Designing a minibinder for TnpV

The target is the TnpV protein of Thomasclavelia ramosa.

Target sequence: MQRFITDERTGIQYELIGDYYYPCLTIEEPPTLSKYGRMRERYLREHREILYFNLLTSGKLYEHLVDIDTSACNMAEYLIKKKAIRQV

Starting binder: DLRREYERARDIFRRNGRVTLREARRLAIAAYLYLQRRMREAKRAGDREELLRLAFELVRAMEAFARTAENGGDPRDVREFLRIVEEALQ

Folding the sequences together gives this model.
């Protein structure tokens, strides 16, 4: 018997522990997000529901939101520093 | 509040007797988020039986929603989805 199986309809993975397959559900703690990450989440939830749901149920939503939040914060910081240097 | 978001989405279906597939997916998202919060609470309380129960009910709910999505948001499938979610929340 396979140690891990995946239900292709739902994408949920199961692990064989003893005689039973148990779902491998990640319990995710919502991250602290800046305004950029909160805007991204609102956008996905209001306008990209299929993508939001797929990211949520695969356990990748919060990783995605943190990545976007960090990238946007880094870009904003870079642009602020570039503007300040030019004005010196 | 995740509870109120779920109840708001659920009540749209209860009032109208049907929803679009988009609305059904929004309901599924709200239900998933709320059940996940309940699982986090059970984990913090050290209640392993409740955590396992919620995990299996969440899987059952997601399987029922997969049928809802396949059938284009048929009200019978949405009702079954909600029945599972409501039972998990008791």
């Amino acid at each position: 018997m396979q140690r891990f199986i995946t239900d292709e309809r739902t994408g949920i993975q199961y692990e064989l522990i003893g005689d039973y397959y148990y779902p491998c559900l990640t319990i995710e703690e919502p991250p602290t997000l800046s305004k950029y990450g909160r805007m991204r989440e609102r956008y996905l939830r209001e306008h990209r529901e299929i993508l939001y749901f797929n990211l949520l149920t695969s356990g990748k939503l919060y990783e995605h939101l943190v990545d976007i939040d960090t990238s946007a914060c880094n870009m904003a910081e870079y642009l602020i520093k570039k503007k300040a240097i030019r004005q010196v | 509040d995740l509870r109120r978001e779920y109840e708001r989405a659920r009540d749209i279906f209860r009032r109208n007797g049907r929803v679009t597939l988009r609305e059904a997916r929004r309901l599924a998202i709200a239900a998933y988020l709320y059940l996940q919060r309940r699982m986090r609470e059970a984990k913090r309380a050290g209640d392993r039986e409740e955590l396992l129960r919620l995990a299996f009910e969440l899987v059952r709910a997601m399987e029922a929603f997969a049928r809802t999505a396949e059938n284009g948001g048929d009200p019978r499938d949405v009702r079954e989805f909600l029945r599972i979610v409501e039972e998990a929340l008791q």

All structures and binding effects here are model predictions, and experiments might show something different.

The first step is E5->L + R67->K. Binder E5, on helix 1, forms a salt bridge with target R45, while R67, on helix 3, sits near the like-charged target R9. Is the variant predicted to bind worse than the starting design, our reference? No, about the same. L5 loses the bridge and K67 only grazes R9, so the bridge seems dispensable.

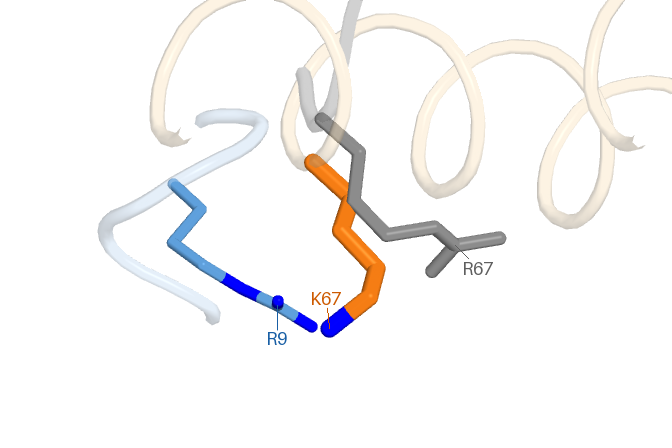
R67->K beside target R9, with the old side chain gray, the new one orange and the target blue. Throughout, dashed lines are the polar contacts of just the one model drawn; the text follows the consensus of the predictions, so the two can differ.

Binder R14 (helix 1) and T68 (helix 3) have no lasting contact with the target. Is R14->E + T68->I predicted to be better, worse or a tie? A tie. Neither new side chain engages the target, which probably explains the indifference.

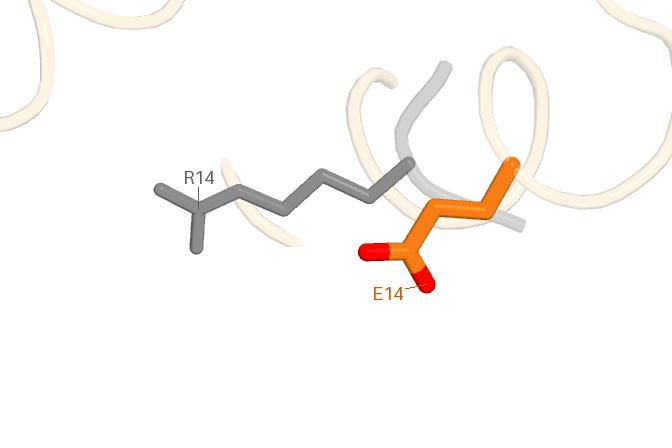
R14->E, with the old binder laid onto the new pose and no target residue close enough to draw.

Binder L33 (helix 2) rests against target L56, and binder F56 (helix 3) against target P23. Is L33->Y + F56->Y harmful or helpful to the modelled complex? Harmful. Y33 adds a hydrogen bond to target Y52, but Y56 loses hold of P23. The lost nonpolar contact may outweigh the new bond.

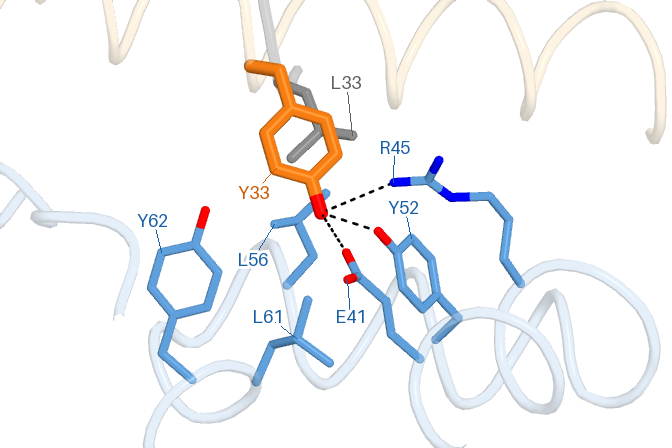
L33->Y among target residues including R45, Y52 and L56.

On helix 2, binder R25 lies against target E49, I50 and F53, and I29 against Y52 and F53. Which is predicted to bind more strongly, R25->Y + I29->L or the reference? The reference, by far. The variant has no reliable bound arrangement, so contacts cannot explain the loss.

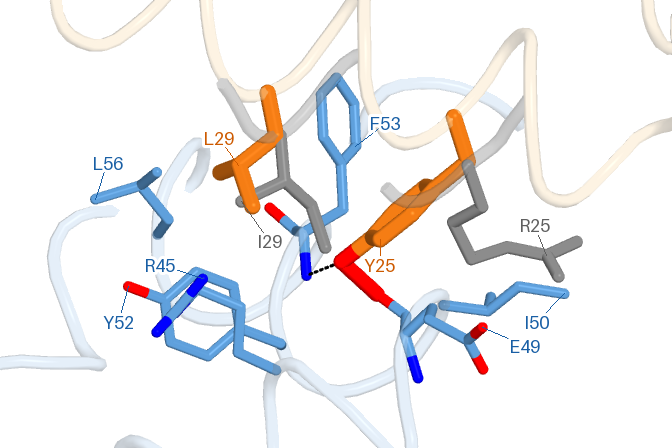
R25->Y + I29->L with target E49, I50, Y52 and F53.

Binder R25 reaches target F53, and F56 covers target P23. With R25->K + F56->Y, would predicted binding suffer? Yes. K25 keeps E49 and I50 but loses F53, and Y56 hardly reaches P23. Both variants with Y56 fare worse, hinting that a hydroxyl suits this nonpolar contact poorly.

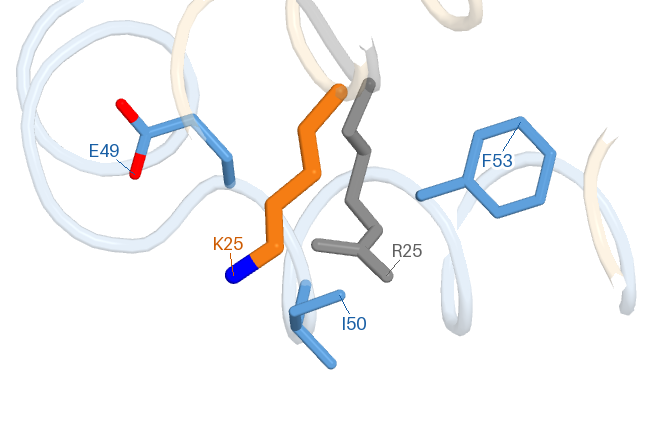
R25->K with target E49, I50 and F53.

Binder I29 meets target Y52 and F53, and its neighbor A30 brushes target R45. Is predicted binding worse after I29->F + A30->P? Yes, far worse. No dependable bound structure emerges. Proline may disrupt helix 2, and phenylalanine may crowd the target's rings.

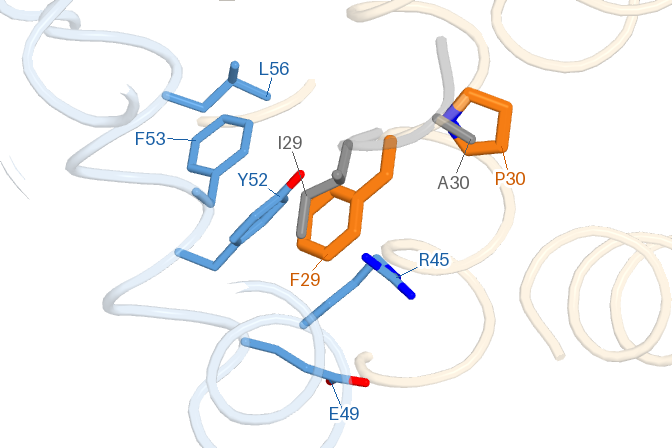
I29->F + A30->P with target R45, Y52 and F53.

Binder E5 pairs with target R45, and L58, on helix 3, touches target L25. Is E5->K + L58->H predicted to be better, worse or a tie? Worse. K5 brings a positive charge near R45, and H58 sets a polar ring against L25. Either could be costly.

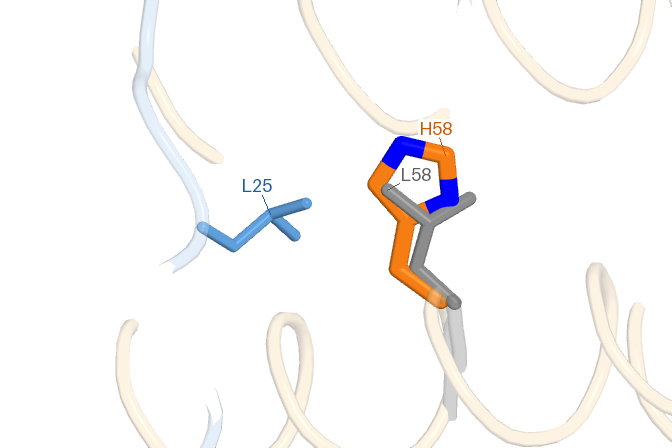
L58->H beside target L25.

Binder R25 spans target E49, I50 and F53, while E63, on helix 3, sits near the like-charged target D7. Is R25->L + E63->R expected to harm or help? Neither; it is roughly neutral. L25 keeps the same partners, suggesting that position 25 needs no charge. R63 forms a salt bridge with D7 and touches target T10, without net benefit.

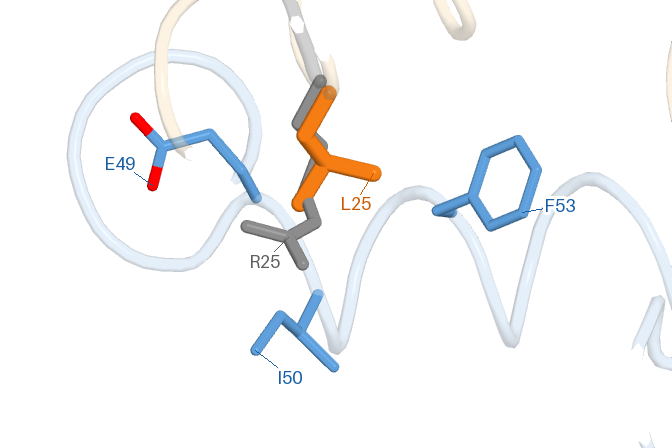
R25->L with target E49, I50 and F53.

Along helix 2 from binder R25 and its partners E49, I50 and F53, binder Y32 lies against target L56 and T57. Which binds more strongly in the prediction, R25->T + Y32->W or the reference? The variant, which becomes the reference. Both positions keep their partners, and binder L21 gains target I50. The broader indole may cover L56 and T57 better, or the shorter threonine may let the helix settle.

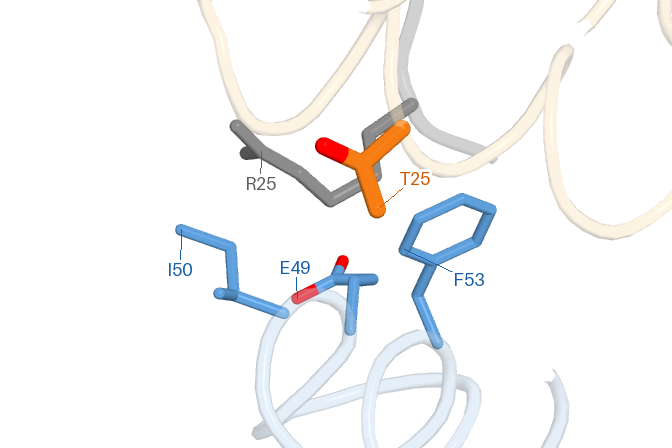
R25->T with target E49, I50 and F53.

Binder T25 now contacts target E49, I50 and F53, and A55, on helix 3, skims target P23 and L25. With T25->R + A55->L, would predicted binding suffer? No, it holds steady, and the reference stays. R25 has the same partners, and L55 sits more firmly against P23 and L25. This hints that W32 drove the previous gain, though L55 could be masking a loss.

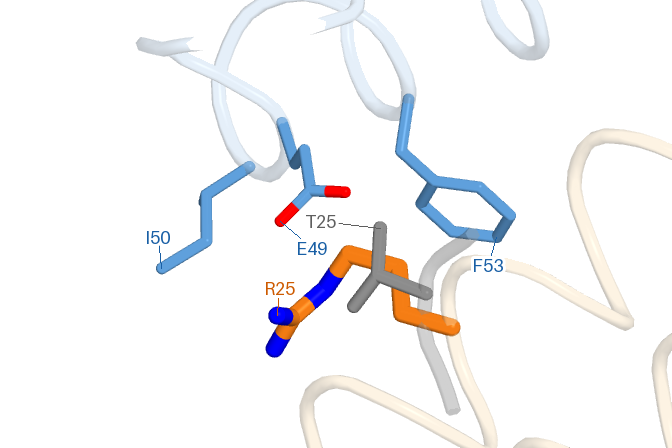
T25->R with target E49, I50 and F53.

Binder E63 touches target T10 and faces the like-charged D7, while binder R67 faces target R9. Is predicted binding worse after E63->Q + R67->D? No, it is better, and both replacements are carried forward. Q63 lightly touches D7, R9, T10 and Y14, and D67 forms a salt bridge with R9. Relief of charge repulsion is a plausible reason.

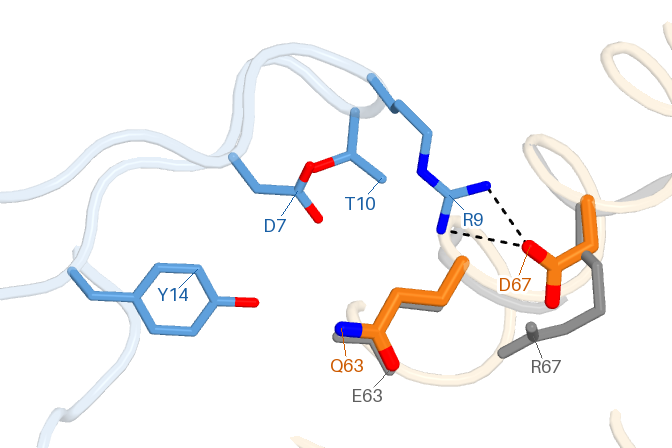
E63->Q + R67->D with target D7, R9, T10 and Y14.

On helix 2, binder R22 forms a salt bridge with target E49 and a hydrogen bond to the E46 backbone, and A28 touches target F53. Is R22->W + A28->L predicted to be better, worse or a tie? Far worse. W22 makes no lasting contact, while L28 still meets F53. Lost polar anchoring or crowding by the leucine could be responsible.

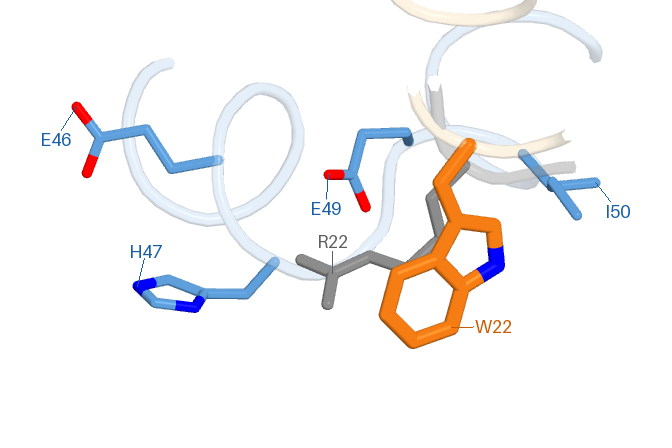
R22->W with target E46, H47, E49 and I50.

Binder L33 contacts target L56, and binder L52, on helix 3, contacts target Y22. Is L33->F + L52->A harmful or helpful to the modelled complex? Very harmful. F33 extends to target R45 and Y52, but A52 loses Y22. Alanine is probably too short, and the new ring may also displace helix 2.

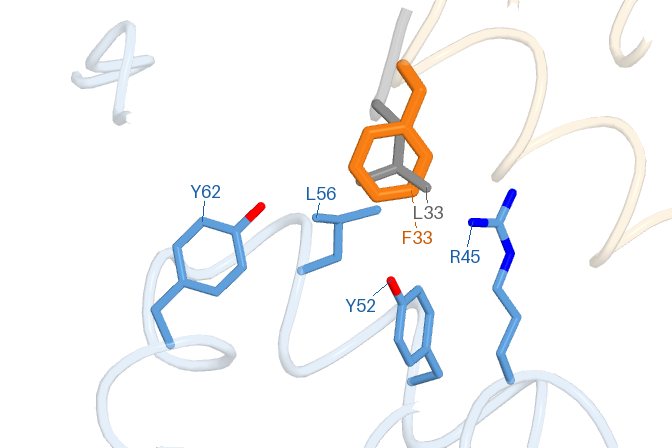
L33->F with target R45, Y52, L56 and Y62.

Binder W32 covers target L56 and T57. R40, later in helix 2, lies along target I27, E29 and P30, with a hydrogen bond to the E28 backbone and a salt bridge to E29. Which is predicted to be stronger, W32->M + R40->I or the reference? The reference, by a wide margin. M32 only grazes F53 and L56, I40 makes neither polar bond, and binder Q36 loses its bonds to the target backbone. The grip seems to loosen at both sites.

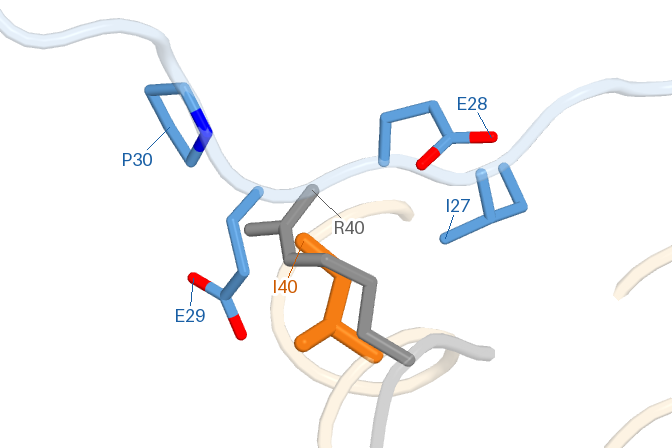
R40->I with target I27, E28, E29 and P30.

Binder L52 touches target Y22, and D67 pairs with target R9. With L52->I + D67->R, would predicted binding suffer? No, it holds steady, and the reference stays. I52 keeps Y22, R67 lies against R9 despite their like charges, and binder Q63 gains a hydrogen bond to target D7. The D67 bridge therefore looks optional, and Q63 may matter more to the earlier gain.

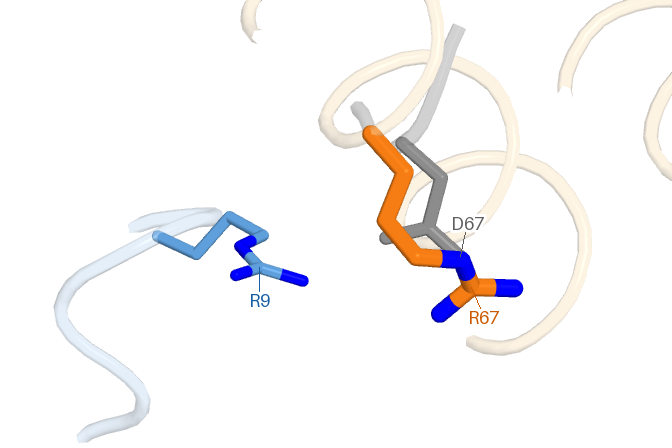
D67->R beside target R9.

Binder I29 contacts target R45, E49, Y52 and F53, while A55 skims target P23 and L25. Is predicted binding worse after I29->S + A55->S? No, it is better, and this becomes the reference. S29 keeps only Y52, and S55 remains a glancing contact. The contacts do not explain the gain, though a smaller residue at 29 might ease crowding.

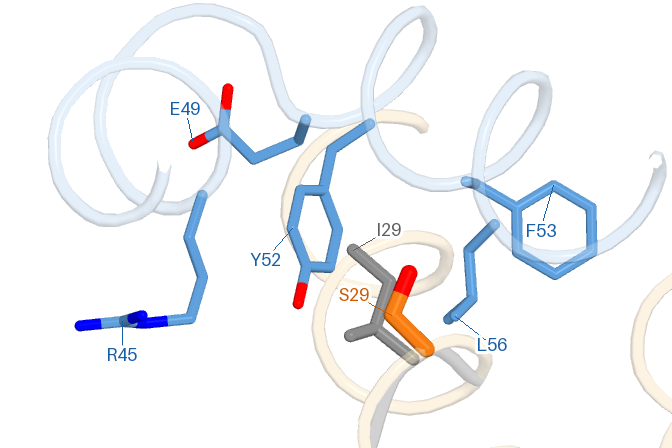
I29->S with target R45, E49, Y52, F53 and L56.

Binder R40 follows the target loop from I27 to P30, and Q63 lightly touches target D7, R9, T10 and Y14. Is R40->D + Q63->R predicted to be better, worse or a tie? Far worse. R63 forms a salt bridge with D7, but D40 keeps only I27, and binder Q36 again loses its backbone bonds. R63 was tolerated earlier, so suspicion falls on placing a short acid beside target E28 and E29.

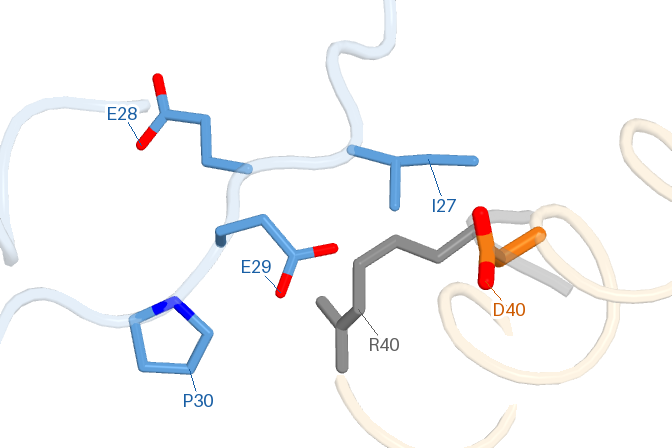
R40->D with target I27, E28, E29 and P30.

Binder L33 rests on target L56, and L51, on helix 3, just reaches target I27. Is L33->H + L51->R expected to harm or help? Harm. H33 keeps L56 and adds a hydrogen bond to target Y52, and R51 contacts I27 more fully. These contacts do not account for the loss, but every variant with a ring at 33 has fared worse.

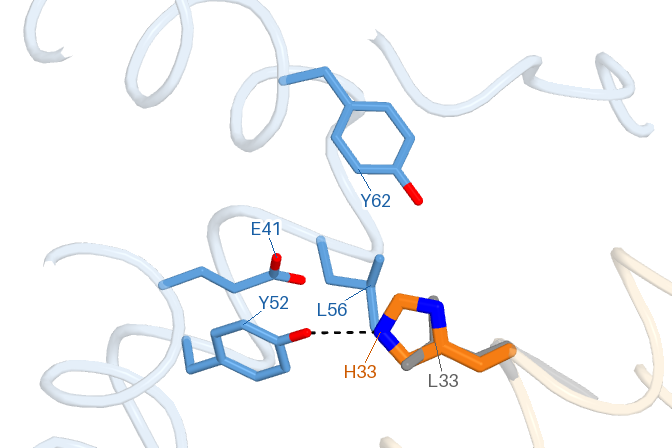
L33->H with target E41, Y52, L56 and Y62.

On helix 3, binder S55 brushes target P23 and L25, and F65 lies against target F53. Which is predicted to be stronger, S55->D + F65->Q or the reference? The reference, by far. D55 meets L25, Q65 touches F53 and T57, and binder M39 loses target L25. A charge beside leucine and the loss of an aromatic partner for F53 are both likely costs.

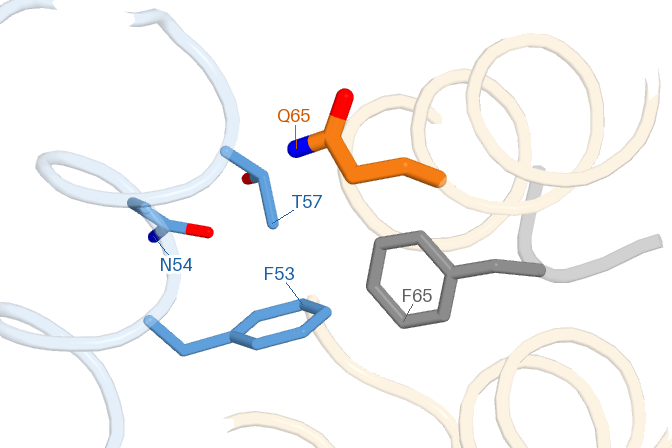
F65->Q with target F53, N54 and T57.

The best design carries R25->T + I29->S + Y32->W + A55->S + E63->Q + R67->D. It is predicted to bind far better than the start, with a confidently modelled interface.

Final binder: DLRREYERARDIFRRNGRVTLREATRLASAAWLYLQRRMREAKRAGDREELLRLSFELVRAMQAFADTAENGGDPRDVREFLRIVEEALQ

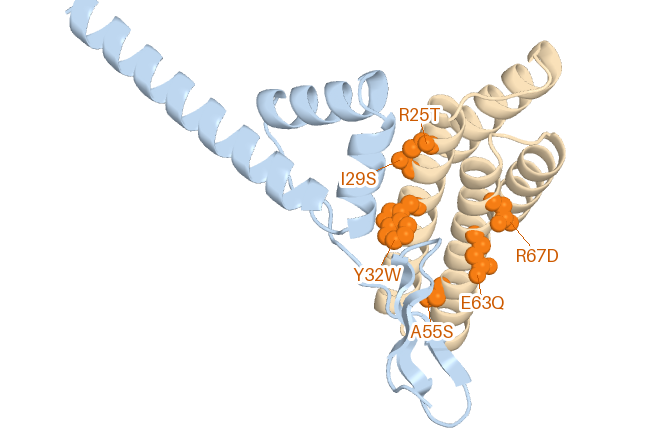
The final complex, with the target pale blue, the binder pale orange and the side chains that differ from the start as orange spheres.

What does TnpV want from a binder? Replacements came in pairs, so preferences at single positions are inferences. Against the target's helical patch of I50, Y52, F53, L56 and T57, the predictions favor a broad aromatic at binder position 32, leucine at 33, phenylalanine at 65 and small residues at 28 and 29. Position 25 accepts threonine, leucine or arginine. Against target Y22, P23 and L25, they favor nonpolar side chains: leucine or isoleucine at binder 52, phenylalanine at 56 and leucine at 58.

Around these patches, the predictions favor binder R22 beside target E49, binder Q36 and R40 bonding to the backbone of the target's T26 to P30 loop, and a neutral glutamine at 63 near target D7. Aspartate at 67 complements target R9 but appears optional. They disfavor rings at 22 or 33, proline within helix 2, a short or acidic residue at 40, an acid at 55, and polar substitutes for the nonpolar contacts of helix 3.